The starting design was a 122-residue nanobody that sat with its CDR1 and CDR3 loops against a largely helical face of a toxin from Cyanophyceae, with CDR3 also reaching a short strand. All structures and binding effects described here were computed from predicted models of the interface, and none was measured.

The toxin sequence was: MAAQRELSPQAQEDLIEIWSYIAQFSEEAADRIIDTIYQKADLLAQSPYMGKERSELHPSLRSFVIEKYVLFYRPIEENGIEVVRVLHGARDIEQLL

The starting nanobody sequence was: QVQLQESGGGLVQAGGSLRLSCAKSGRSVSLKAMGWFRQAPGKEREFVAAINLKSGSTNYADSVKGRFTILRDKGMNTAYLQMNSLEPEDTAVYYCAASMWSGNLRSDYVFWGQGTQVTVSS

Modelled complex:
């Protein structure tokens, strides 16, 4: 049984926005970054504490950098994660969380 | 917005067949997979079938193997679920779903239709 990986509703919208933005320049690049985000999220689901602790933002929150994006997530009790947001690193992350 | 619209549901007698269709419209977002899930009253939504839009590879829940077939059109805008040898246990709301990722997990699917009722009478 693979580790659980959930996407919050806002994280789902974040992925759509990321794809749409990049696709203006290259659909191939947009597909690649989405694939990378899913691949890293699945890796984090198998090792939930691998990302950087971000308790200064919210309790149990962790982050993992993927190119210019930051994946914010929290571990799920037994094995897995919930992806909370996926944000461009240049944005004001504190206001968006 | 990506919009998914199911059609083809209805009432059918046991042993009968139905063909569900799911049409994608709206925003042009690269989808990797389309699939069908179903939910009977009082039960959780369960996976039925999925098709990888690029490779054509299919995956089925054990409960429907040999009876259901998932298909896609060449434009990859429509998926079909051919349901044969229907049983009363197949009664459920059937949801079309789509993913930007090629996995088979429910959490991979970010776009969902409104659902279409399939009722199989004995």
């Amino acid at each position: 049984m693979a580790a659980q990986r959930e996407l919050s509703p806002q994280a789902q919208e974040d992925l759509i926005e990321i794809w749409s933005y990049i696709a203006q320049f290259s659909e191939e690049a947009a597909d690649r970054i989405i694939d990378t985000i899913y691949q890293k999220a699945d890796l984090l689901a198998q090792s939930p504490y691998m990302g950087k602790e971000r308790s200064e933002l919210h309790p149990s929150l962790r982050s993992f950098v993927i190119e210019k994006y930051v994946l914010f997530y929290r571990p799920i009790e037994e094995n897995g994660i919930e992806v909370v947001r996926v944000l461009h690193g240049a944005r004001d992350i504190e206001q968006l969380l | 917005q990506v919009q998914l619209q199911e059609s083809g549901g209805g009432l059918v007698q046991a042993g009968g067949s139905l063909r569900l269709s799911c049409a994608k419209s709206g925003r042009s977002v690269s989808l990797k997979a389309m699939g069908w899930f179903r939910q009977a009253p009082g039960k959780e939504r369960e996976f039925v079938a999925a098709i990888n839009l690029k490779s054509g590879s299919t995956n089925y829940a054990d409960s429907v193997k040999g009876r259901f077939t998932i298909l896609r059109d060449k434009g990859m805008n429509t998926a079909y679920l051919q349901m044969n040898s229907l049983e009363p246990e197949d009664t459920a709301v059937y949801y079309c779903a789509a993913s930007m990722w090629s996995g088979n997990l429910r959490s991979d699917y970010v776009f969902w239709g409104q659902g279409t009722q399939v009722t199989v009478s004995s």

Residues are numbered sequentially along each chain, without an antibody numbering scheme. In CDR1, Val29 and Ser30 rested against target Trp19, Arg27 and Ser30 hydrogen-bonded to target Ser20 and Asp31 respectively, and Lys32 formed a salt bridge with target Asp35. In CDR3, Met100 lay against target Trp19 and Ile34, Trp101 covered target Asp35, Tyr38 and Gln39, and Val110 and Phe111 met target Gln12 and Ile16 respectively. On the strand, target Arg5 made hydrogen bonds with binder Ser107 and a salt bridge with binder Asp108. Each step mutated the nanobody, starting from the best design so far, and was judged against that design.

The first step combined Asp108Tyr and Val110Tyr, and predicted affinity fell. Aromatic rings replaced both the acid paired with target Arg5 and the small side chain beside target Gln12. The variant could not be placed reliably, so loss of the salt bridge was only a plausible cause.

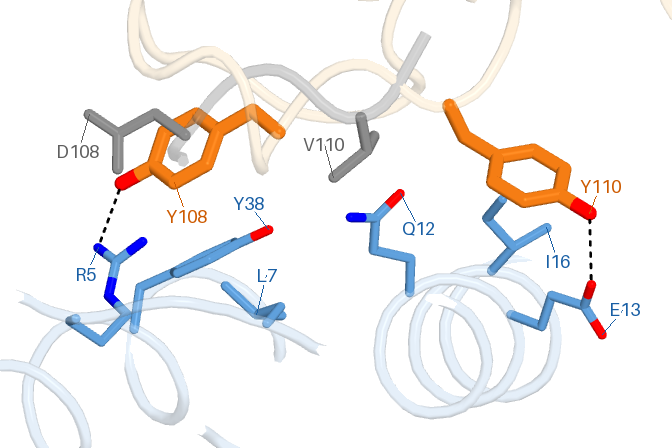
Asp108Tyr and Val110Tyr near target Arg5, Gln12 and Tyr38, with old side chains in gray, new ones in orange and target residues in blue. In every panel, a dashed line is a polar contact in that particular model; some don't hold up in repeat predictions, and the text doesn't count them.

Val29Ile with Leu105Lys was computed to be favorable. Isoleucine kept the contact with target Trp19, and its extra carbon may have improved the fit. Binder Leu105 had lacked a stable partner, whereas the lysine lay near target Arg5, a meeting of like charges that did not explain a gain. Neither mutation could be credited alone, and both were carried forward.

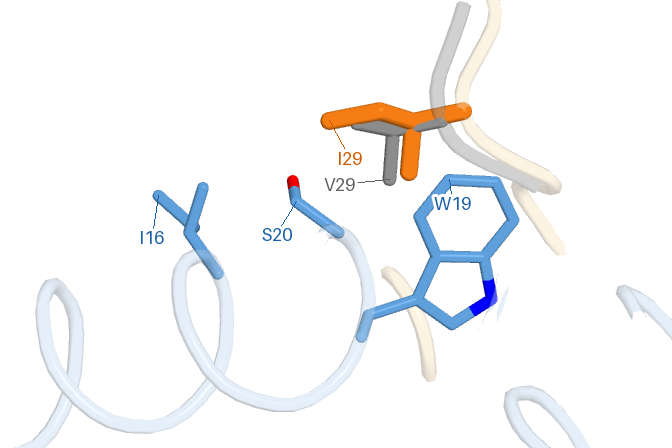
Val29Ile beside target Ile16, Trp19 and Ser20.

Ser28Pro left predicted affinity about the same and was not kept. Serine and proline each only grazed target Trp19, suggesting that there was little contact to lose.

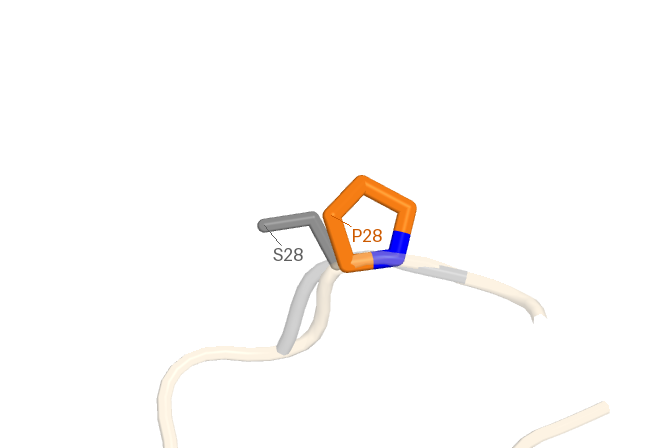
Ser28Pro, with no target residue close enough to be drawn.

Lys105Ile and Ser107Tyr together were computed to be neutral. The first removed the positive charge near target Arg5, while the second gave up a hydrogen bond to that residue's backbone and contact with target Glu6. Neither new side chain found a lasting partner. The effects may have cancelled or both been small, and the pair was set aside.

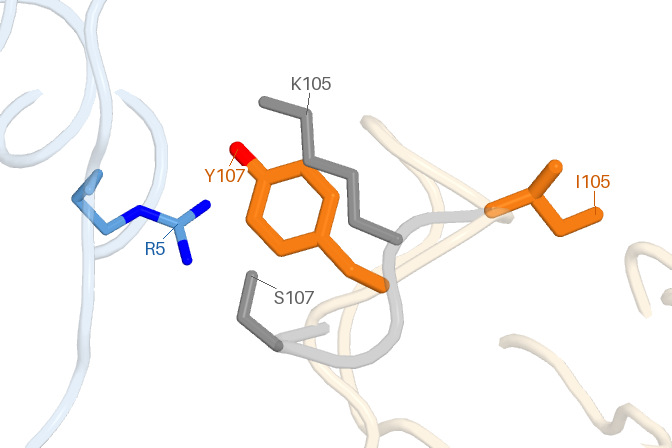
Lys105Ile and Ser107Tyr near target Arg5, with the old binder laid onto the new pose.

Asp108His was expected to reduce affinity sharply. Histidine is mostly uncharged at neutral pH and cannot replace a carboxylate in the salt bridge to target Arg5. No dependable binding arrangement emerged, suggesting that this charge pair helped anchor CDR3.

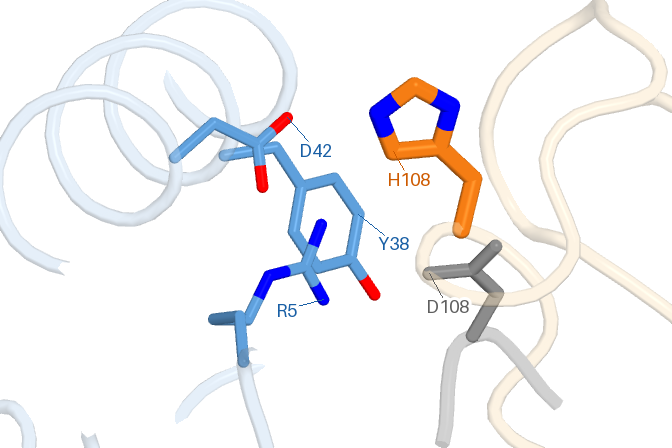
Asp108His with target Arg5, Tyr38 and Asp42.

With Lys105Leu and Tyr109Glu, predicted affinity was much lower, and the nanobody's placement became uncertain. Removing the lysine near target Arg5 merely restored the starting leucine, which cast suspicion on Tyr109Glu without isolating it. Binder Tyr109 had only brushed target Gln12, so its contacts did not explain the loss, although its ring may have supported the loop's shape.

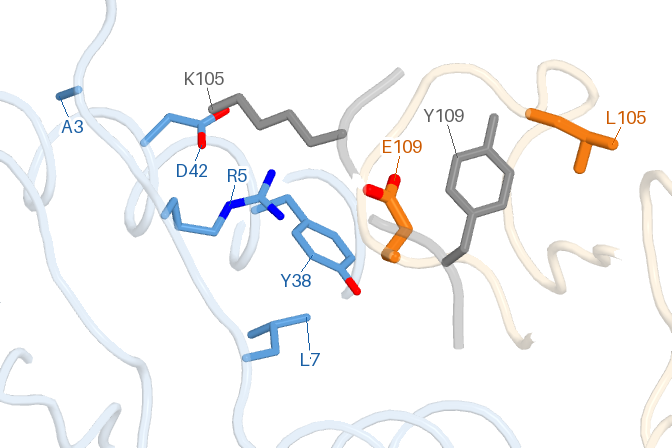
Lys105Leu and Tyr109Glu with target Arg5, Leu7, Tyr38 and Asp42.

Ser28Gln was expected to make little difference and was not adopted. Glutamine made the same glancing contact with target Trp19 as serine, and a new contact between binder Arg27 and target Ile16 brought no evident benefit.

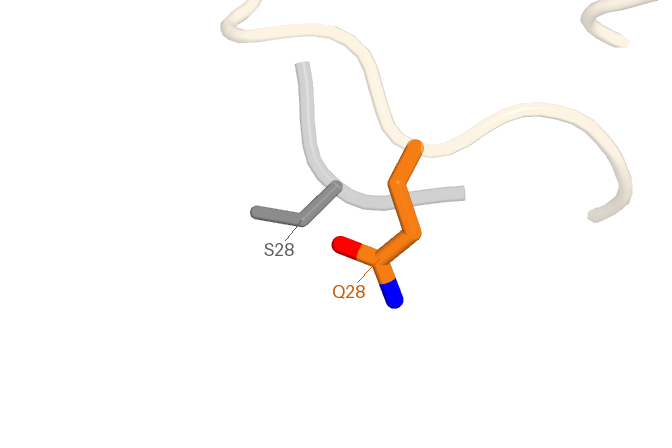
Ser28Gln, with no target residue near enough to appear.

Pairing Ser28Gln with Trp101Arg also left predicted affinity essentially unchanged. The glutamine again skimmed target Trp19. Where tryptophan had covered target Asp35, Tyr38 and Gln39, arginine retained Tyr38 and formed a salt bridge with target Asp42, but approached the like charge of target Arg5. Binder Ser107 also gained packing against that arginine, and binder Asp108 a backbone hydrogen bond to target Tyr38. Gains and losses apparently balanced, and neither mutation was retained.

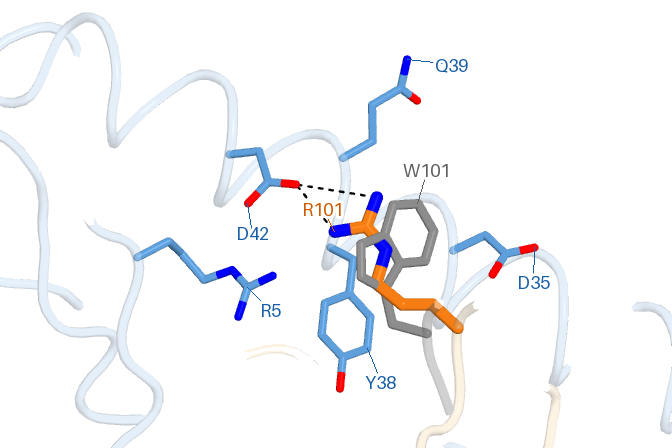
Trp101Arg among target Arg5, Asp35, Tyr38, Gln39 and Asp42.

Val110Tyr alone was computed to be neutral and was not kept. Valine had touched only target Gln12, whereas tyrosine also reached target Leu7 and Tyr38 and hydrogen-bonded to target Arg5. Binder Ser107, however, lost its hydrogen bond to that arginine's backbone, perhaps offsetting the added contacts.

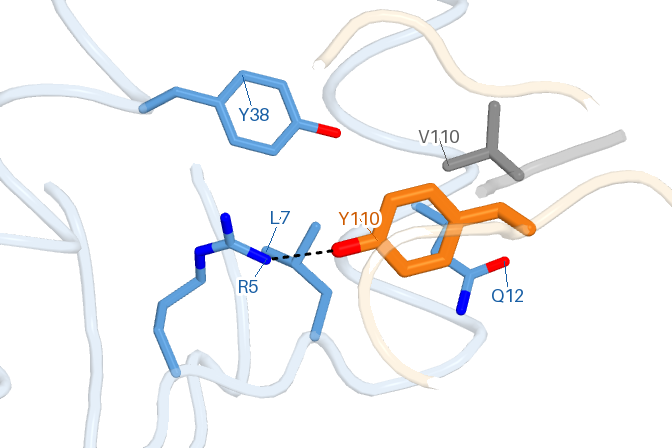
Val110Tyr with target Arg5, Leu7, Gln12 and Tyr38.

The next step joined Ser30Met to Asp108Ser, and predicted affinity fell steeply. The mutations removed the hydroxyl bonded to target Asp31, next to target Trp19, and the charge paired with target Arg5. Without a reliable model of the complex, either loss could have been responsible.

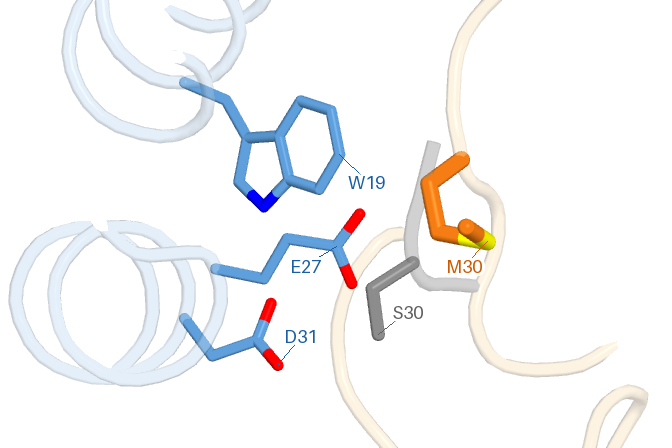
Ser30Met beside target Trp19, Glu27 and Asp31.

Asp108Ser by itself was computed to be strongly unfavorable and likewise gave no settled complex. A small polar group apparently could not stand in for the charge facing target Arg5. This mutation was sufficient to account for the preceding result, leaving the effect of Ser30Met unknown.

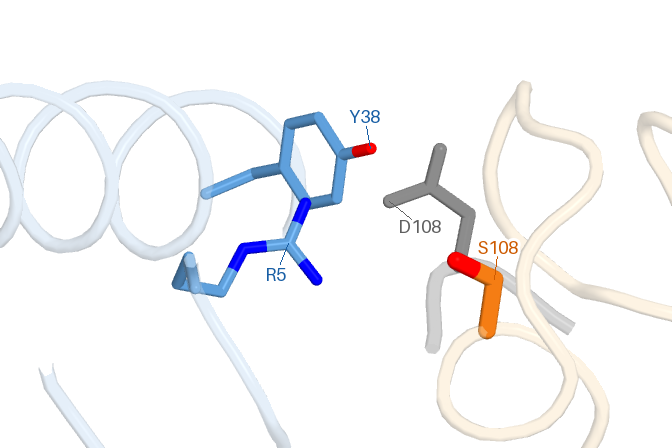
Asp108Ser with target Arg5 and Tyr38.

Lys32Arg with Ser107Glu was expected neither to help nor to hurt, and was not carried forward. Arginine preserved the salt bridge to target Asp35. Glutamate lost serine's contacts with target Glu6 and the backbone of target Arg5, but bonded to that arginine through its own backbone, an interaction that needs no particular side chain.

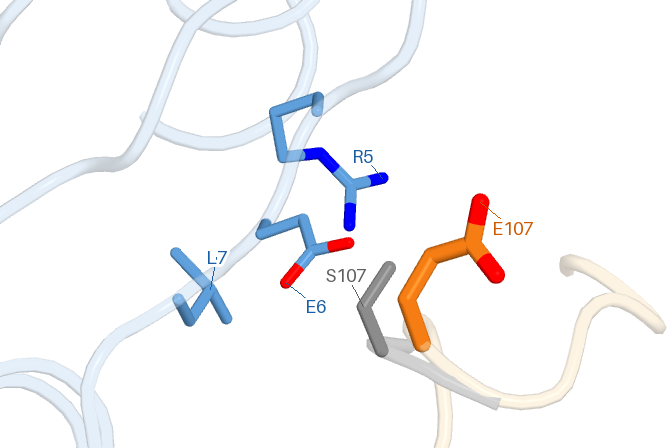
Ser107Glu alongside target Arg5, Glu6 and Leu7.

When Asp108Tyr was made alone, predicted affinity was far lower. Tyrosine, like histidine and serine, removed the charge that paired with target Arg5 and left the binding mode unresolved. The same result from such different side chains pointed to the missing carboxylate as the cause.

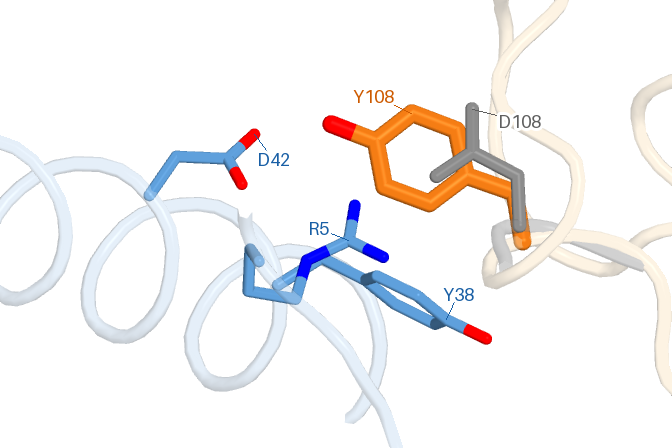
Asp108Tyr near target Arg5, Tyr38 and Asp42, with the variant laid onto the earlier design's pose.

Ile29Leu combined with Met100Arg was expected to hurt binding greatly. Both original residues had leaned on target Trp19, and the methionine also on target Ile34, while the variant had no trustworthy placement. Burying a charge in this hydrophobic patch would probably be costly, although the altered branching at binder position 29 could also have contributed.

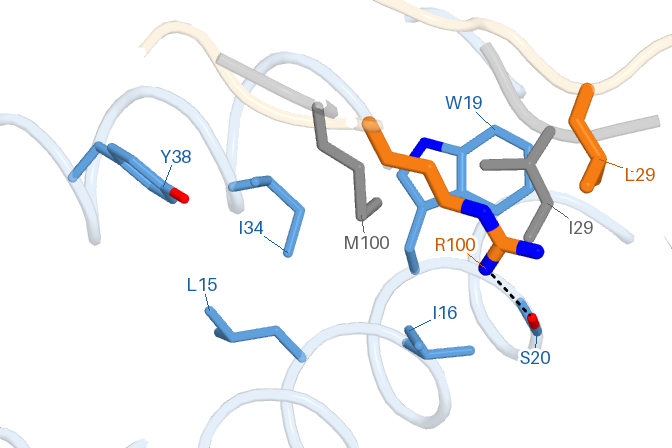
Ile29Leu and Met100Arg with target Leu15, Ile16, Trp19 and Ile34.

Ile29Trp and Ser107Trp were together computed to be highly unfavorable. They introduced bulky rings where isoleucine had met target Trp19 and serine had bonded to the target strand. Crowding at either site was plausible, but the modelled complex was too uncertain to show it. The earlier tolerance of tyrosine at binder position 107 made position 29 the likelier source.

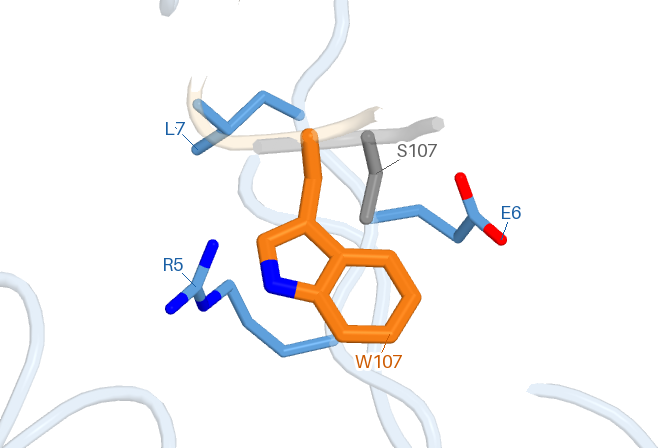
Ser107Trp beside target Arg5, Glu6 and Leu7.

With Ser28Lys and Val110Ile, predicted affinity rose markedly, and this variant became the best design so far. Where serine had hardly reached target Trp19, lysine lay against the ring and formed a salt bridge with target Glu27. Its long aliphatic stem and charged tip seemed to suit these neighbours in a way that proline and glutamine had not. Isoleucine kept valine's contact with target Gln12 while offering more nonpolar surface. The two contributions were not separated.

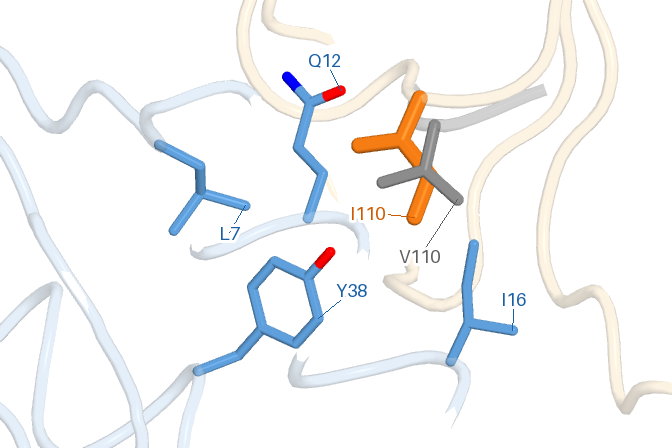
Val110Ile with target Leu7, Gln12, Ile16 and Tyr38.

Asp108Asn with Ile110Lys was expected to reduce affinity severely, and no reliable complex was obtained. Asparagine resembles aspartate in shape but lacks the charge for target Arg5, while lysine put a positive charge where isoleucine had rested on target Gln12. The result fitted the other replacements of binder Asp108, though the lysine may have added to the loss.

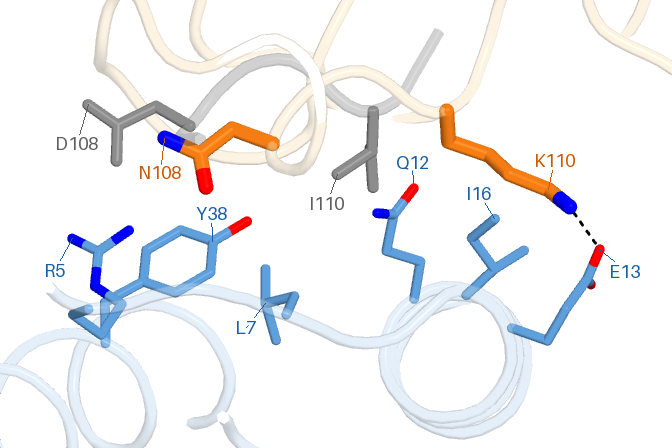
Asp108Asn and Ile110Lys near target Arg5, Gln12, Glu13 and Tyr38.

After Lys28Phe and Ile110Val, predicted affinity was much lower. Phenylalanine made only marginal contact with target Trp19 and Glu27, losing lysine's packing and salt bridge, whereas valine still met target Gln12. This suggested that binder Lys28 mattered, but again both positions had changed together.

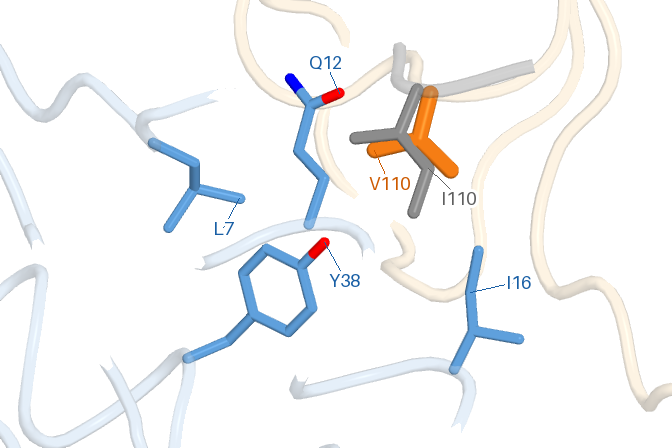
Ile110Val with target Leu7, Gln12, Ile16 and Tyr38.

Trp101Ile was expected to enhance affinity and was kept. The smaller side chain gave up target Asp35 and Gln39 but stayed against target Tyr38. Elsewhere, binder Lys32 gained contact with target Asp31, and binder Met100 with target Leu15, so removing the large ring may have let the loops settle more closely on the helices.

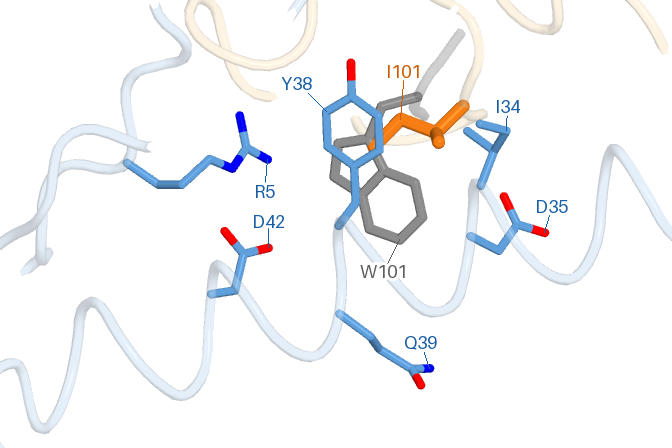
Trp101Ile among target Ile34, Asp35, Tyr38, Gln39 and Asp42.

This variant was the best design overall. It carried Ser28Lys, Val29Ile, Trp101Ile, Leu105Lys and Val110Ile, its interface was modelled with confidence, and its predicted affinity was far higher than that of the starting design.

Its sequence was: QVQLQESGGGLVQAGGSLRLSCAKSGRKISLKAMGWFRQAPGKEREFVAAINLKSGSTNYADSVKGRFTILRDKGMNTAYLQMNSLEPEDTAVYYCAASMISGNKRSDYIFWGQGTQVTVSS

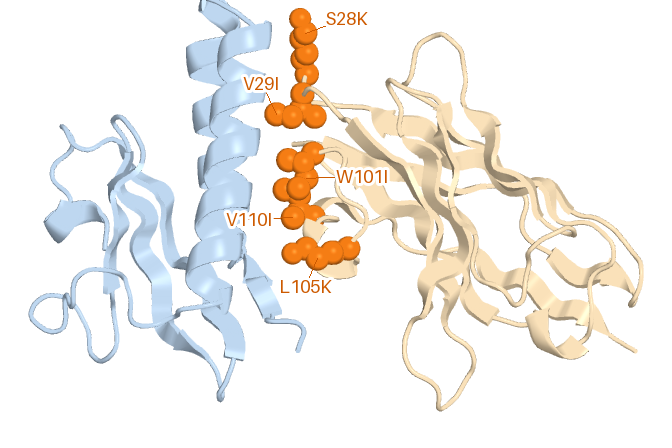
The whole final complex, with the target in pale blue, the binder in pale orange and the side chains that differ from the start as orange spheres.

Taken together, the predictions favored a binder that covered the toxin's hydrophobic helical patch and matched the charges around it. Binder Ile29, Met100 and Phe111 supplied nonpolar surface for target Leu15, Ile16, Trp19 and Ile34, flanked by binder Ile101 on target Tyr38 and binder Ile110 on target Gln12. At position 101, the compact aliphatic side chain was preferred to tryptophan. The clearest requirement was the negative charge of binder Asp108 opposite target Arg5, since every variant lacking it was computed to be unfavorable. In CDR1, the favored design set basic residues against the target's acids, with binder Lys28 reaching target Glu27 and binder Arg27 reaching target Glu13 and Glu17, while binder Ser30 hydrogen-bonded to target Asp31. Binder position 107 was more permissive, accepting tyrosine or glutamate in paired mutations.

The predictions argued above all against replacing binder Asp108. Less certainly, because these mutations came in pairs, they also disfavored charged residues at binder positions 100, 109 and 110 and bulky aromatic rings at positions 28 and 29.